The starting design was a 68-residue minibinder set against the flagellar assembly factor FliW from Paenibacillus. Every structure here was modelled, and every verdict on binding is a prediction drawn from those models, not a measurement.

Target sequence: MINHSDNEIVVNTGVFFTFKRGIPGFEEYTKFSIQQHDEHFSFLQSIENENLAFIIVNPFLFFKEYEFELSAIDLEELKITDQTEVAIRSIVTWGKELSQVTANLLAPLVFNVKEHIGKQIVLNKTEYTSKHSLLPNNKTTGGGASC

Starting binder: MRFRNETEDEEMSEEQARRARESFFEFIESLLEAAANGDEAERRLIERMLASGGRALRSLALAARRAQ

A model of the two together, with the target as the first chain:
Amino acid sequence: MINHSDNEIVVNTGVFFTFKRGIPGFEEYTKFSIQQHDEHFSFLQSIENENLAFIIVNPFLFFKEYEFELSAIDLEELKITDQTEVAIRSIVTWGKELSQVTANLLAPLVFNVKEHIGKQIVLNKTEYTSKHSLLPNNKTTGGGASC
Amino acid sequence: MRFRNETEDEEMSEEQARRARESFFEFIESLLEAAANGDEAERRLIERMLASGGRALRSLALAARRAQ
């Protein structure tokens, strides 16, 4: 069995992930597909509402020191027995201006790519927040300097 | 079970993160450009989606692809 790390989360047509509890704020939607946009981010698309999608990113590509553990309860609920079954994504959000584009590192999406189930898990005892900036430092608002 | 960045070369890992942020920023700029150059209906759609904090992004993704 050969599983690529997070590269195998993008699935072919007809396959979706089941979020039994939905995603907080959108609990009535439990079935999502993932559509890769490029090597850095994807869309998590509801198959139940074509107008609902989230931008998701692989947080380990953006935040080199990001790490966390899943509890035994979460591993059991997600039927995870081996790390190769798992993909991790973070939902991207922003405020009134795009200078507030952030990744939610506090509550990652955890996918079991073998069983096709997923869950948004709120991490405990962490300094991560729901709003970690995704913008490069040299492209903030108002700037004109090259560096 | 612990999850982390598995890139062992620190310099490669930092370059990887830098390229990812730049690529995402370019996507965001494309989105803003599509909003500025779209018709009134498209601009208003993008504005409503921005106000939602990104929670209904399918139309924004389509607009960004048209701008490319």

The binder began with a short strand that paired with the target's backbone at Phe68 and Leu70. Its first helix lay across target His40, Phe41, Leu61 and Phe62 and reached the loop around Leu135. Its second helix touched target Trp94, Leu98 and Phe26. This design served as the first lead.

## Step 1: Positions 5, 6 and 20

Asn5Tyr, Glu6His and Ala20Val were made together. Binder Asn5 had hydrogen-bonded to the backbone of target Phe60 and rested against Lys64. Binder Glu6 had grazed target Gln83, and binder Ala20 had nestled against target His40, Leu61 and Phe62.

With these replacements, the binder was predicted to bind less readily, and they were dropped. No reliable bound arrangement emerged, so the contacts could not explain the loss.

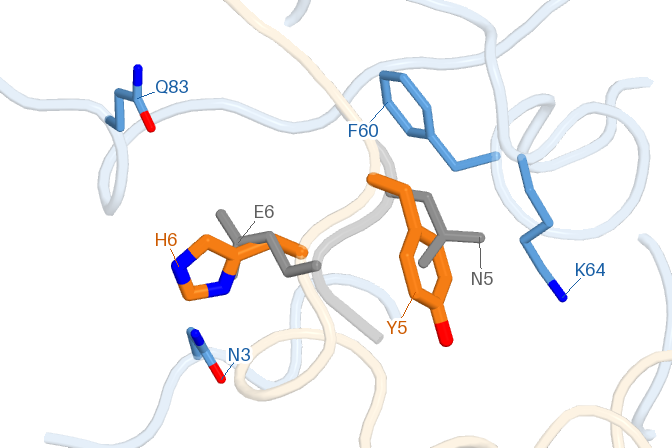
Asn5Tyr and Glu6His near target Phe60, Lys64 and Gln83, with old side chains gray, new ones orange and target residues blue. Here and below, any dashes link polar atoms that lie close in one sampled model; the discussion ignores those that don't recur across predictions.

## Step 2: Positions 1, 20 and 61

This step combined Met1Phe, Ala20Val and Ala61Gly. Binder Met1 had paired with the backbone of target Leu70 and lain among Leu75, Ile80, Asp82 and Gln83. Binder Ala20 had faced the target's Leu61 patch, while binder Ala61 had no lasting partner.

The computed effect was unfavorable, and the current lead stayed. The variant could not be placed with confidence. Ala20Val had now appeared in two losses, hinting that a branched side chain crowded that spot.

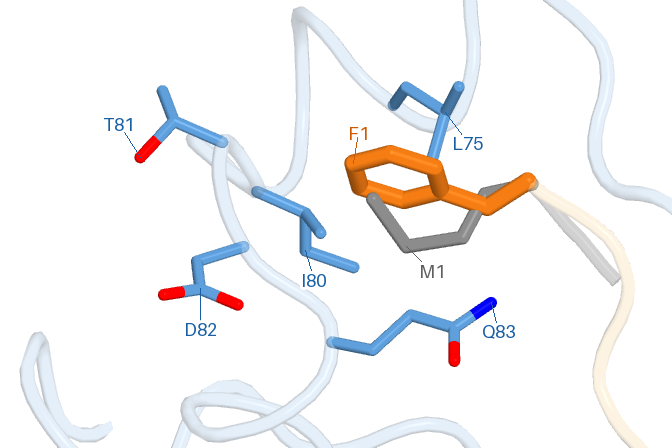
Met1Phe among target Leu75, Ile80, Asp82 and Gln83.

## Step 3: Positions 2 and 21

Arg2Met came with Arg21Tyr. In the strand, binder Arg2 had formed salt bridges with target Glu67 and Glu69. In the first helix, binder Arg21 had hydrogen-bonded to the target backbone at Phe62 and Ser133.

The variant was predicted to bind less avidly than the current lead and was set aside. Its position on the target was uncertain. Either site may have needed a flexible, positively charged side chain.

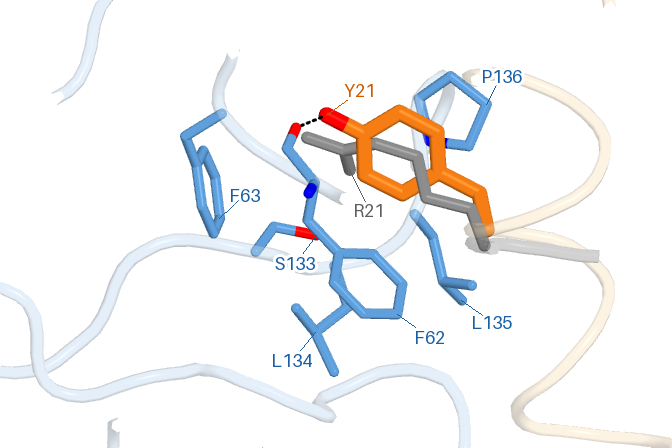
Arg21Tyr beside target Phe62, Phe63, Ser133 and Pro136.

## Step 4: Position 19

Arg19Tyr replaced a first-helix residue that had only brushed target His40.

Adding it was expected to leave binding about the same, and it was not kept. The tyrosine did settle against target His40, but this apparently peripheral contact seemed to be worth little.

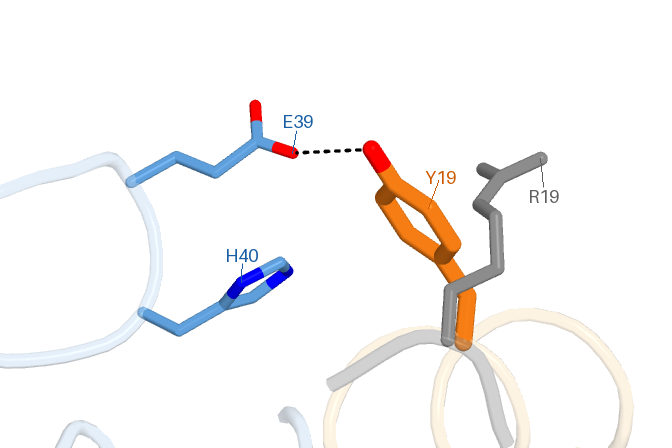
Arg19Tyr next to target Glu39 and His40.

## Step 5: Positions 16, 20 and 61

The replacements were Gln16Arg, Ala20Ile and Ala61Leu. Binder Gln16 and Ala20 had both leaned on target Leu61, while binder Ala61 had made no steady contact.

Predicted affinity was lost as a result, so the current lead stood. No dependable complex was obtained. Isoleucine fitted the suspicion that binder position 20 had little room, although its effect was not isolated.

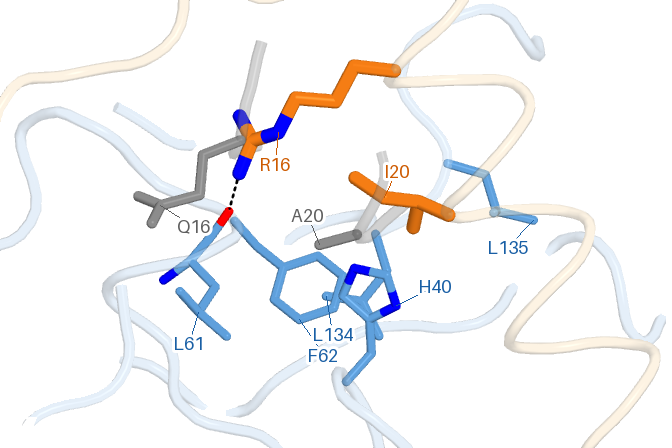
Ala20Ile and Gln16Arg near target His40, Leu61 and Phe62.

## Step 6: Positions 4, 21 and 49

Arg4His, Arg21Tyr and Met49Phe were tried together. Binder Arg4 had touched target Glu67, binder Arg21 had spanned target Phe62 and Ser133, and binder Met49 had skimmed target Trp94.

So altered, the binder was predicted to engage less readily, and the set was discarded. There was no trustworthy placement to inspect. Arg21Tyr, shared with step 3, was a plausible but unproven cause.

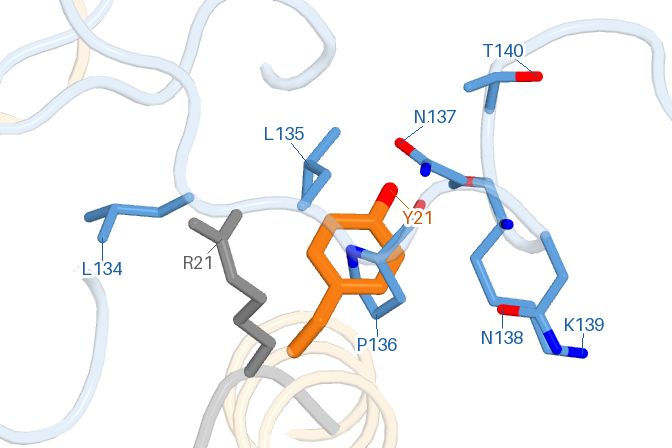
Arg21Tyr, with the variant laid onto the earlier design's pose, near target Leu134, Leu135, Pro136 and Lys139.

## Step 7: Position 28

Ile28Glu put a charge where the first helix had rested on target Leu98.

The modelled effect on binding was negligible, and isoleucine stayed. Glutamate still reached target Leu98. Binder Phe24 gained target Trp94 and Leu135 while the helix lost contacts with target Phe62, so gains and losses may have cancelled.

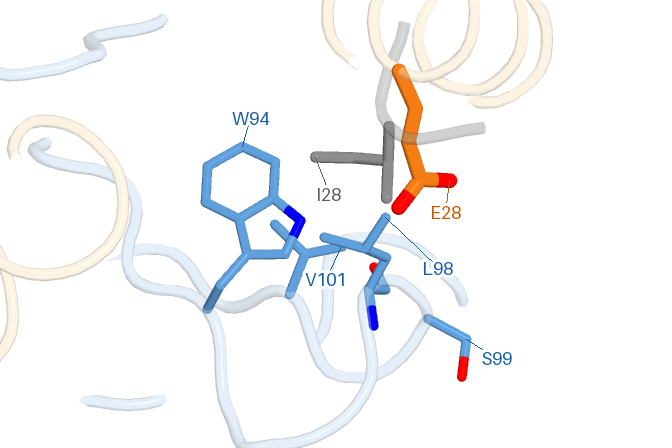
Ile28Glu beside target Trp94, Leu98, Ser99 and Val101.

## Step 8: Positions 14 and 27

Glu14Arg was paired with Phe27Trp. Binder Glu14 had formed a salt bridge with target Lys64, and binder Phe27 had lain against target Phe41 and Ile55.

This variant was expected to bind about as well as the current lead, which remained. The arginine scarcely reached target Lys64, and the tryptophan kept target Phe41 while trading Ile55 for His37. Perhaps the salt bridge mattered little, or the larger ring made up for it.

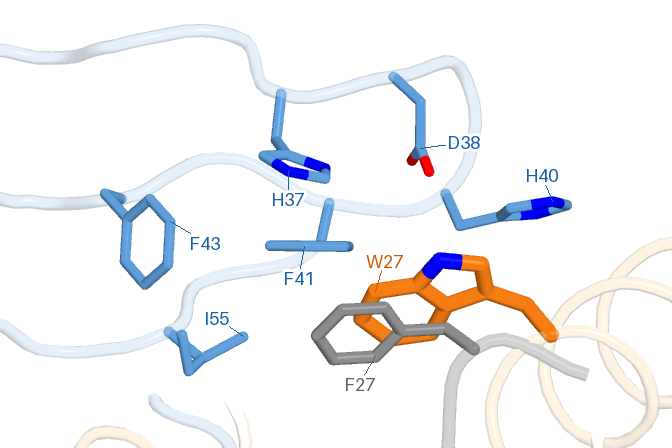
Phe27Trp among target His37, Phe41, Phe43 and Ile55.

## Step 9: Positions 3, 20 and 27

This step joined Phe3Trp, Ala20Tyr and Phe27Leu. Binder Phe3 had occupied a pocket of target Phe68, Leu70, Gln83, Val86 and Ile88. Binder Ala20 had faced the target's Leu61 patch, and binder Phe27 had met target Phe41 and Ile55.

Adding the three was predicted to weaken binding, and none was retained. No convincing arrangement was found. Extra bulk at binder position 3 or 20 could have been responsible, as could the lost ring at 27.

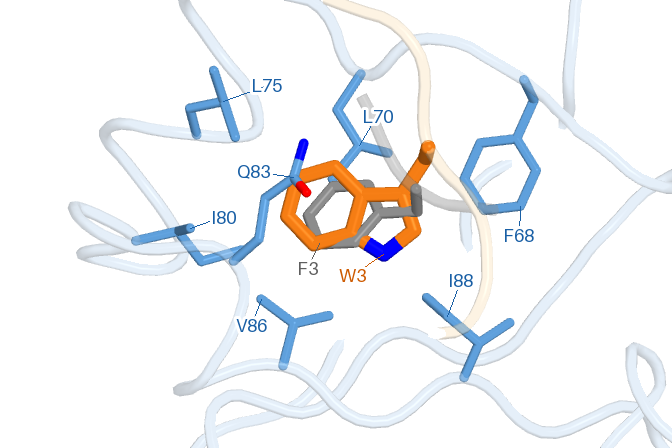
Phe3Trp among target Phe68, Leu70, Val86 and Ile88.

## Step 10: Positions 19, 55 and 58

Three arginines changed through Arg19Gln, Arg55Lys and Arg58His. The first had grazed target His40, the second had lain on target Phe26, and the third had no regular partner.

Computed affinity was neither gained nor lost to any real degree, and the arginines stayed. Contacts were much as before, with lysine's long chain probably standing in for arginine's against target Phe26.

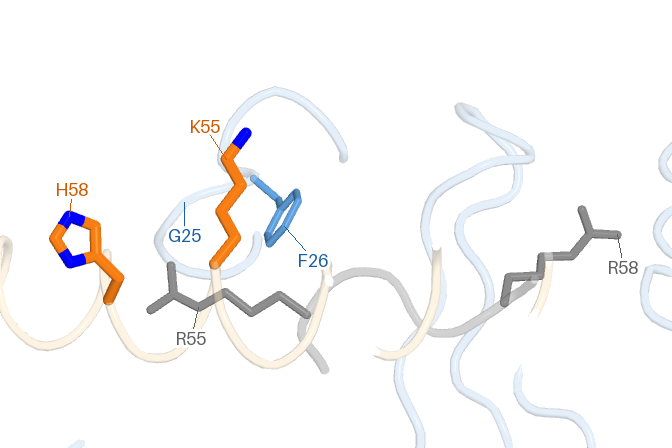
Arg55Lys and Arg58His near target Gly25 and Phe26, with the old binder laid onto the new pose.

## Step 11: Position 49

Met49Phe was made alone, where the second helix had lightly touched target Trp94.

Carrying it, the binder was predicted to bind much as before, and it was not adopted. The ring met target Ile55 and Trp94, but the binder shifted and its first helix lost contacts with target Leu61 and Phe62. The local gain seemed to be paid for elsewhere.

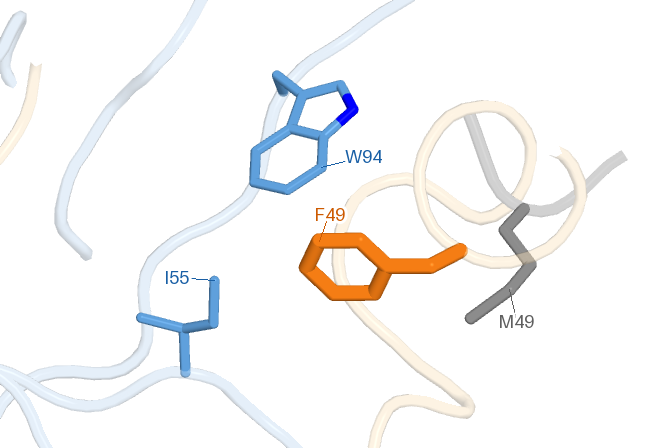
Met49Phe beside target Ile55 and Trp94.

## Step 12: Position 17

Ala17Glu lengthened a first-helix residue that had sat against target Phe62.

The predicted effect was favorable, and this variant became the current lead. Glutamate kept that contact and added a hydrogen bond to the backbone of target Lys64, though binder Arg2 lost its packing against target Glu67. The new bond, beyond the means of alanine's methyl group, was the likely benefit.

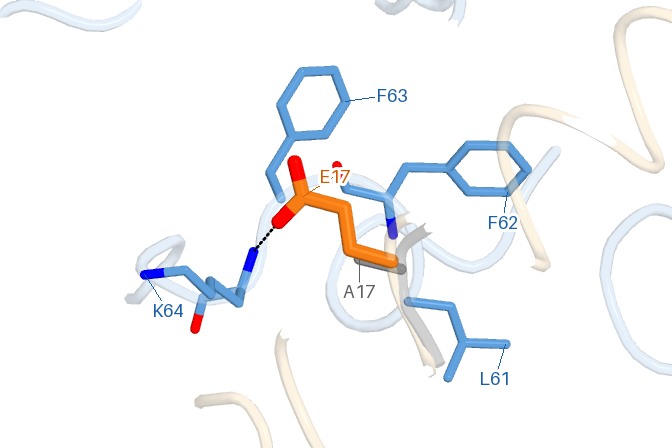
Ala17Glu near target Leu61, Phe62, Phe63 and Lys64.

## Step 13: Positions 20, 21 and 53

Ala20Ser, Arg21Lys and Gly53Gln came together. Binder Ala20 had touched target His40, Leu61 and Phe62, and binder Arg21 had hydrogen-bonded to the target backbone at Phe62, Ser133 and Leu135. Binder Gly53 had hovered near target Phe54 and Ile91 through Thr93.

The variant was expected to bind more avidly than the current lead and took its place. Serine hydrogen-bonded to target His40 and the Leu61 backbone, while binder Ser23 lost its bond to that histidine. Lysine gave up arginine's hydrogen bonds but lay along target Phe62 and Leu134 through Pro136. Glutamine met target Thr93 and Trp94, bonding to the latter's backbone. Serine probably added polarity with little bulk, and glutamine probably filled a gap, but no one replacement could be credited.

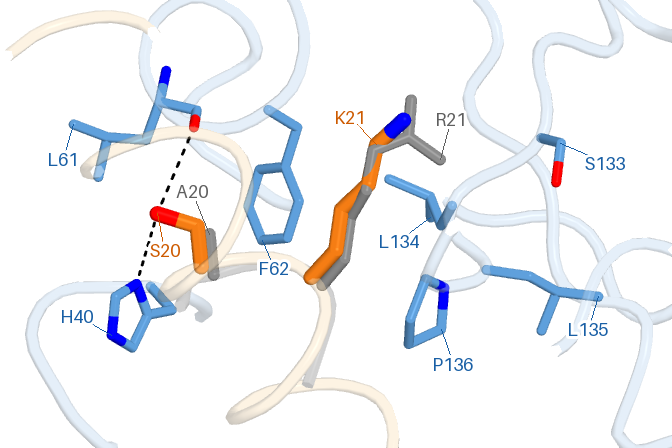
Arg21Lys and Ala20Ser among target His40, Leu61, Phe62 and Ser133 through Pro136.

## Step 14: Positions 2, 49 and 53

The replacements were Arg2Asn, Met49Ala and Gln53Ile. Binder Arg2 had bridged target Glu67 and Glu69, and binder Met49 by now lay on target Ala53, Phe54, Ile55 and Trp94. Binder Gln53 had bonded to the backbone of target Trp94.

Adding these was predicted to make binding far weaker, and they were rejected. No credible complex resulted. Removing a charge, a hydrophobic side chain and a hydrogen-bonding group at once may have been too much.

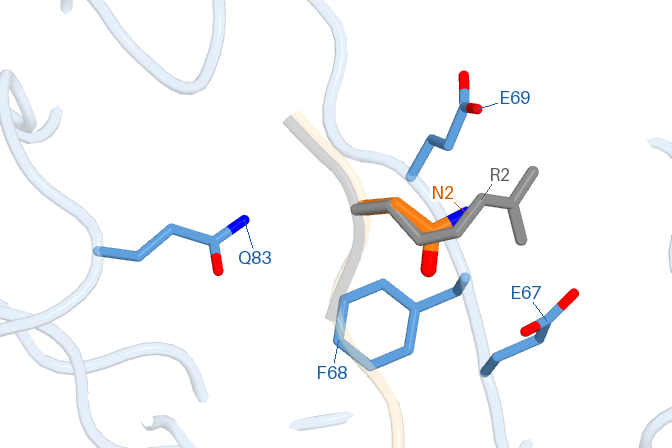
Arg2Asn beside target Glu67, Phe68, Glu69 and Gln83.

## Step 15: Positions 14 and 56

Glu14Thr accompanied Ala56Tyr. Binder Glu14 had rested against target Lys64, and binder Ala56, in the second helix, had touched target Phe54.

A large gain in predicted affinity followed, and the pair joined the current lead. Threonine hydrogen-bonded to target Lys64. Tyrosine reached among target Ile23, Pro24, Phe54, Ile91 and Gln120, and hydrogen-bonded to Asn104 and Gln120. Nearby, binder Ser52 moved from target Ala53 and Phe54 to Phe26 and Leu52. A hydrophobic pocket with polar partners suits tyrosine's ring and hydroxyl, which offered a plausible explanation, although the two replacements were never separated.

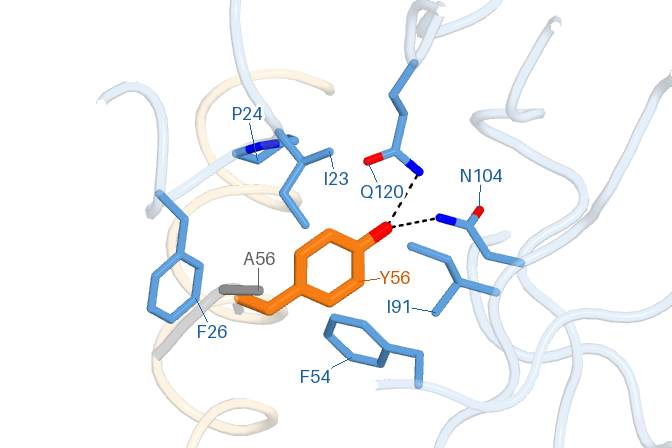
Ala56Tyr among target Ile23, Pro24, Phe54, Ile91, Asn104 and Gln120.

## Step 16: Positions 31, 46 and 49

This step combined Leu31Phe, Ile46Lys and Met49Leu. Binder Leu31 had leaned on target Trp94, binder Ile46 had brushed target Trp94 and Leu98, and binder Met49 had covered target Ala53 through Ile55 and Trp94.

Thus changed, the binder was predicted to bind less readily, and the current lead held. Phenylalanine and leucine kept their predecessors' partners, lysine lay against target Leu98, and binder Ser52 returned to its earlier contacts. None of this clearly explained the loss.

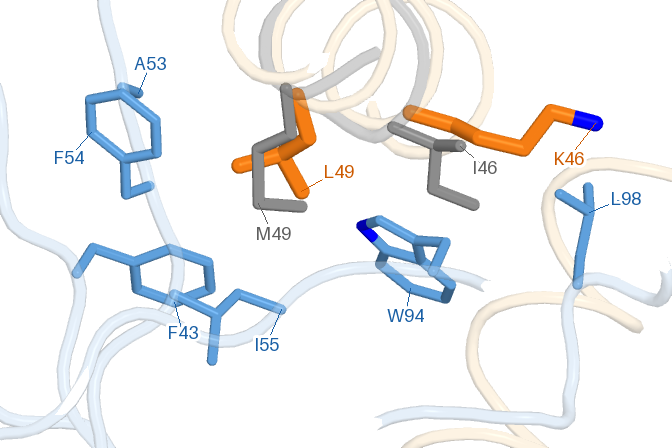
Met49Leu and Ile46Lys near target Ala53, Phe54, Ile55, Trp94 and Leu98.

## Step 17: Position 50

Leu50Tyr changed a second-helix residue that had fitted against target Trp94 and Leu98.

The computed effect was strongly unfavorable, so leucine stayed. Tyrosine hydrogen-bonded to target Trp94 and the Lys96 backbone but no longer touched Leu98. Binder Ile28 also lost target Trp94, and binder Met49 lost target Phe54. The larger, more polar ring probably disturbed a hydrophobic cluster that was worth more than the new bonds.

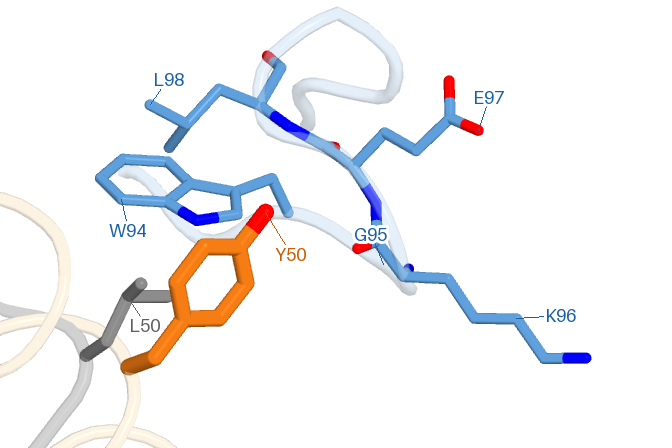
Leu50Tyr beside target Trp94, Lys96 and Leu98.

## The resulting design

The best design came from step 15 and was predicted to bind far better than the start, with a confidently modelled interface. It carried Glu14Thr, Ala17Glu, Ala20Ser, Arg21Lys, Gly53Gln and Ala56Tyr.

Final binder: MRFRNETEDEEMSTEQERRSKESFFEFIESLLEAAANGDEAERRLIERMLASQGRYLRSLALAARRAQ

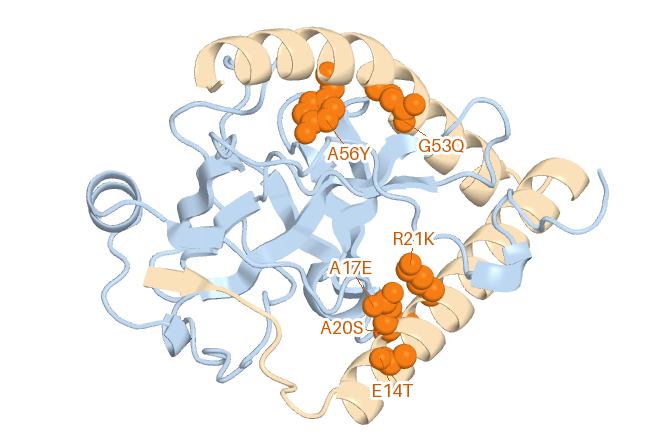
The whole final complex, with the target pale blue, the binder pale orange and side chains that differ from the start as orange spheres.

## What the predictions favored

The favored binder held FliW in three regions. Its strand paired with the target's, with binder Met1 and Phe3 in largely hydrophobic surroundings and binder Arg2 facing target Glu67 and Glu69. Every set that altered this strand fared worse, though each included other replacements.

Along the binder's first helix, the predictions favored threonine at 14, glutamate at 17, a small residue such as serine at 20, and a flexible, positive one at 21. Only the glutamate's benefit was shown alone. Binder Phe24, Phe25 and Phe27 supplied the aromatic contacts.

On the second helix, they favored binder Met49 and Leu50 around target Trp94, glutamine at 53 to reach that residue's backbone, and tyrosine at 56 to fill the pocket by target Phe54, Asn104 and Gln120.

The predictions argued against tyrosine at binder position 50 and, less directly, against branched or bulky residues at 20 and tyrosine at 21. The replacements tried at 19, 28, 55 and 58 offered little. A new contact was no guarantee of tighter predicted binding, particularly when it cost packing elsewhere.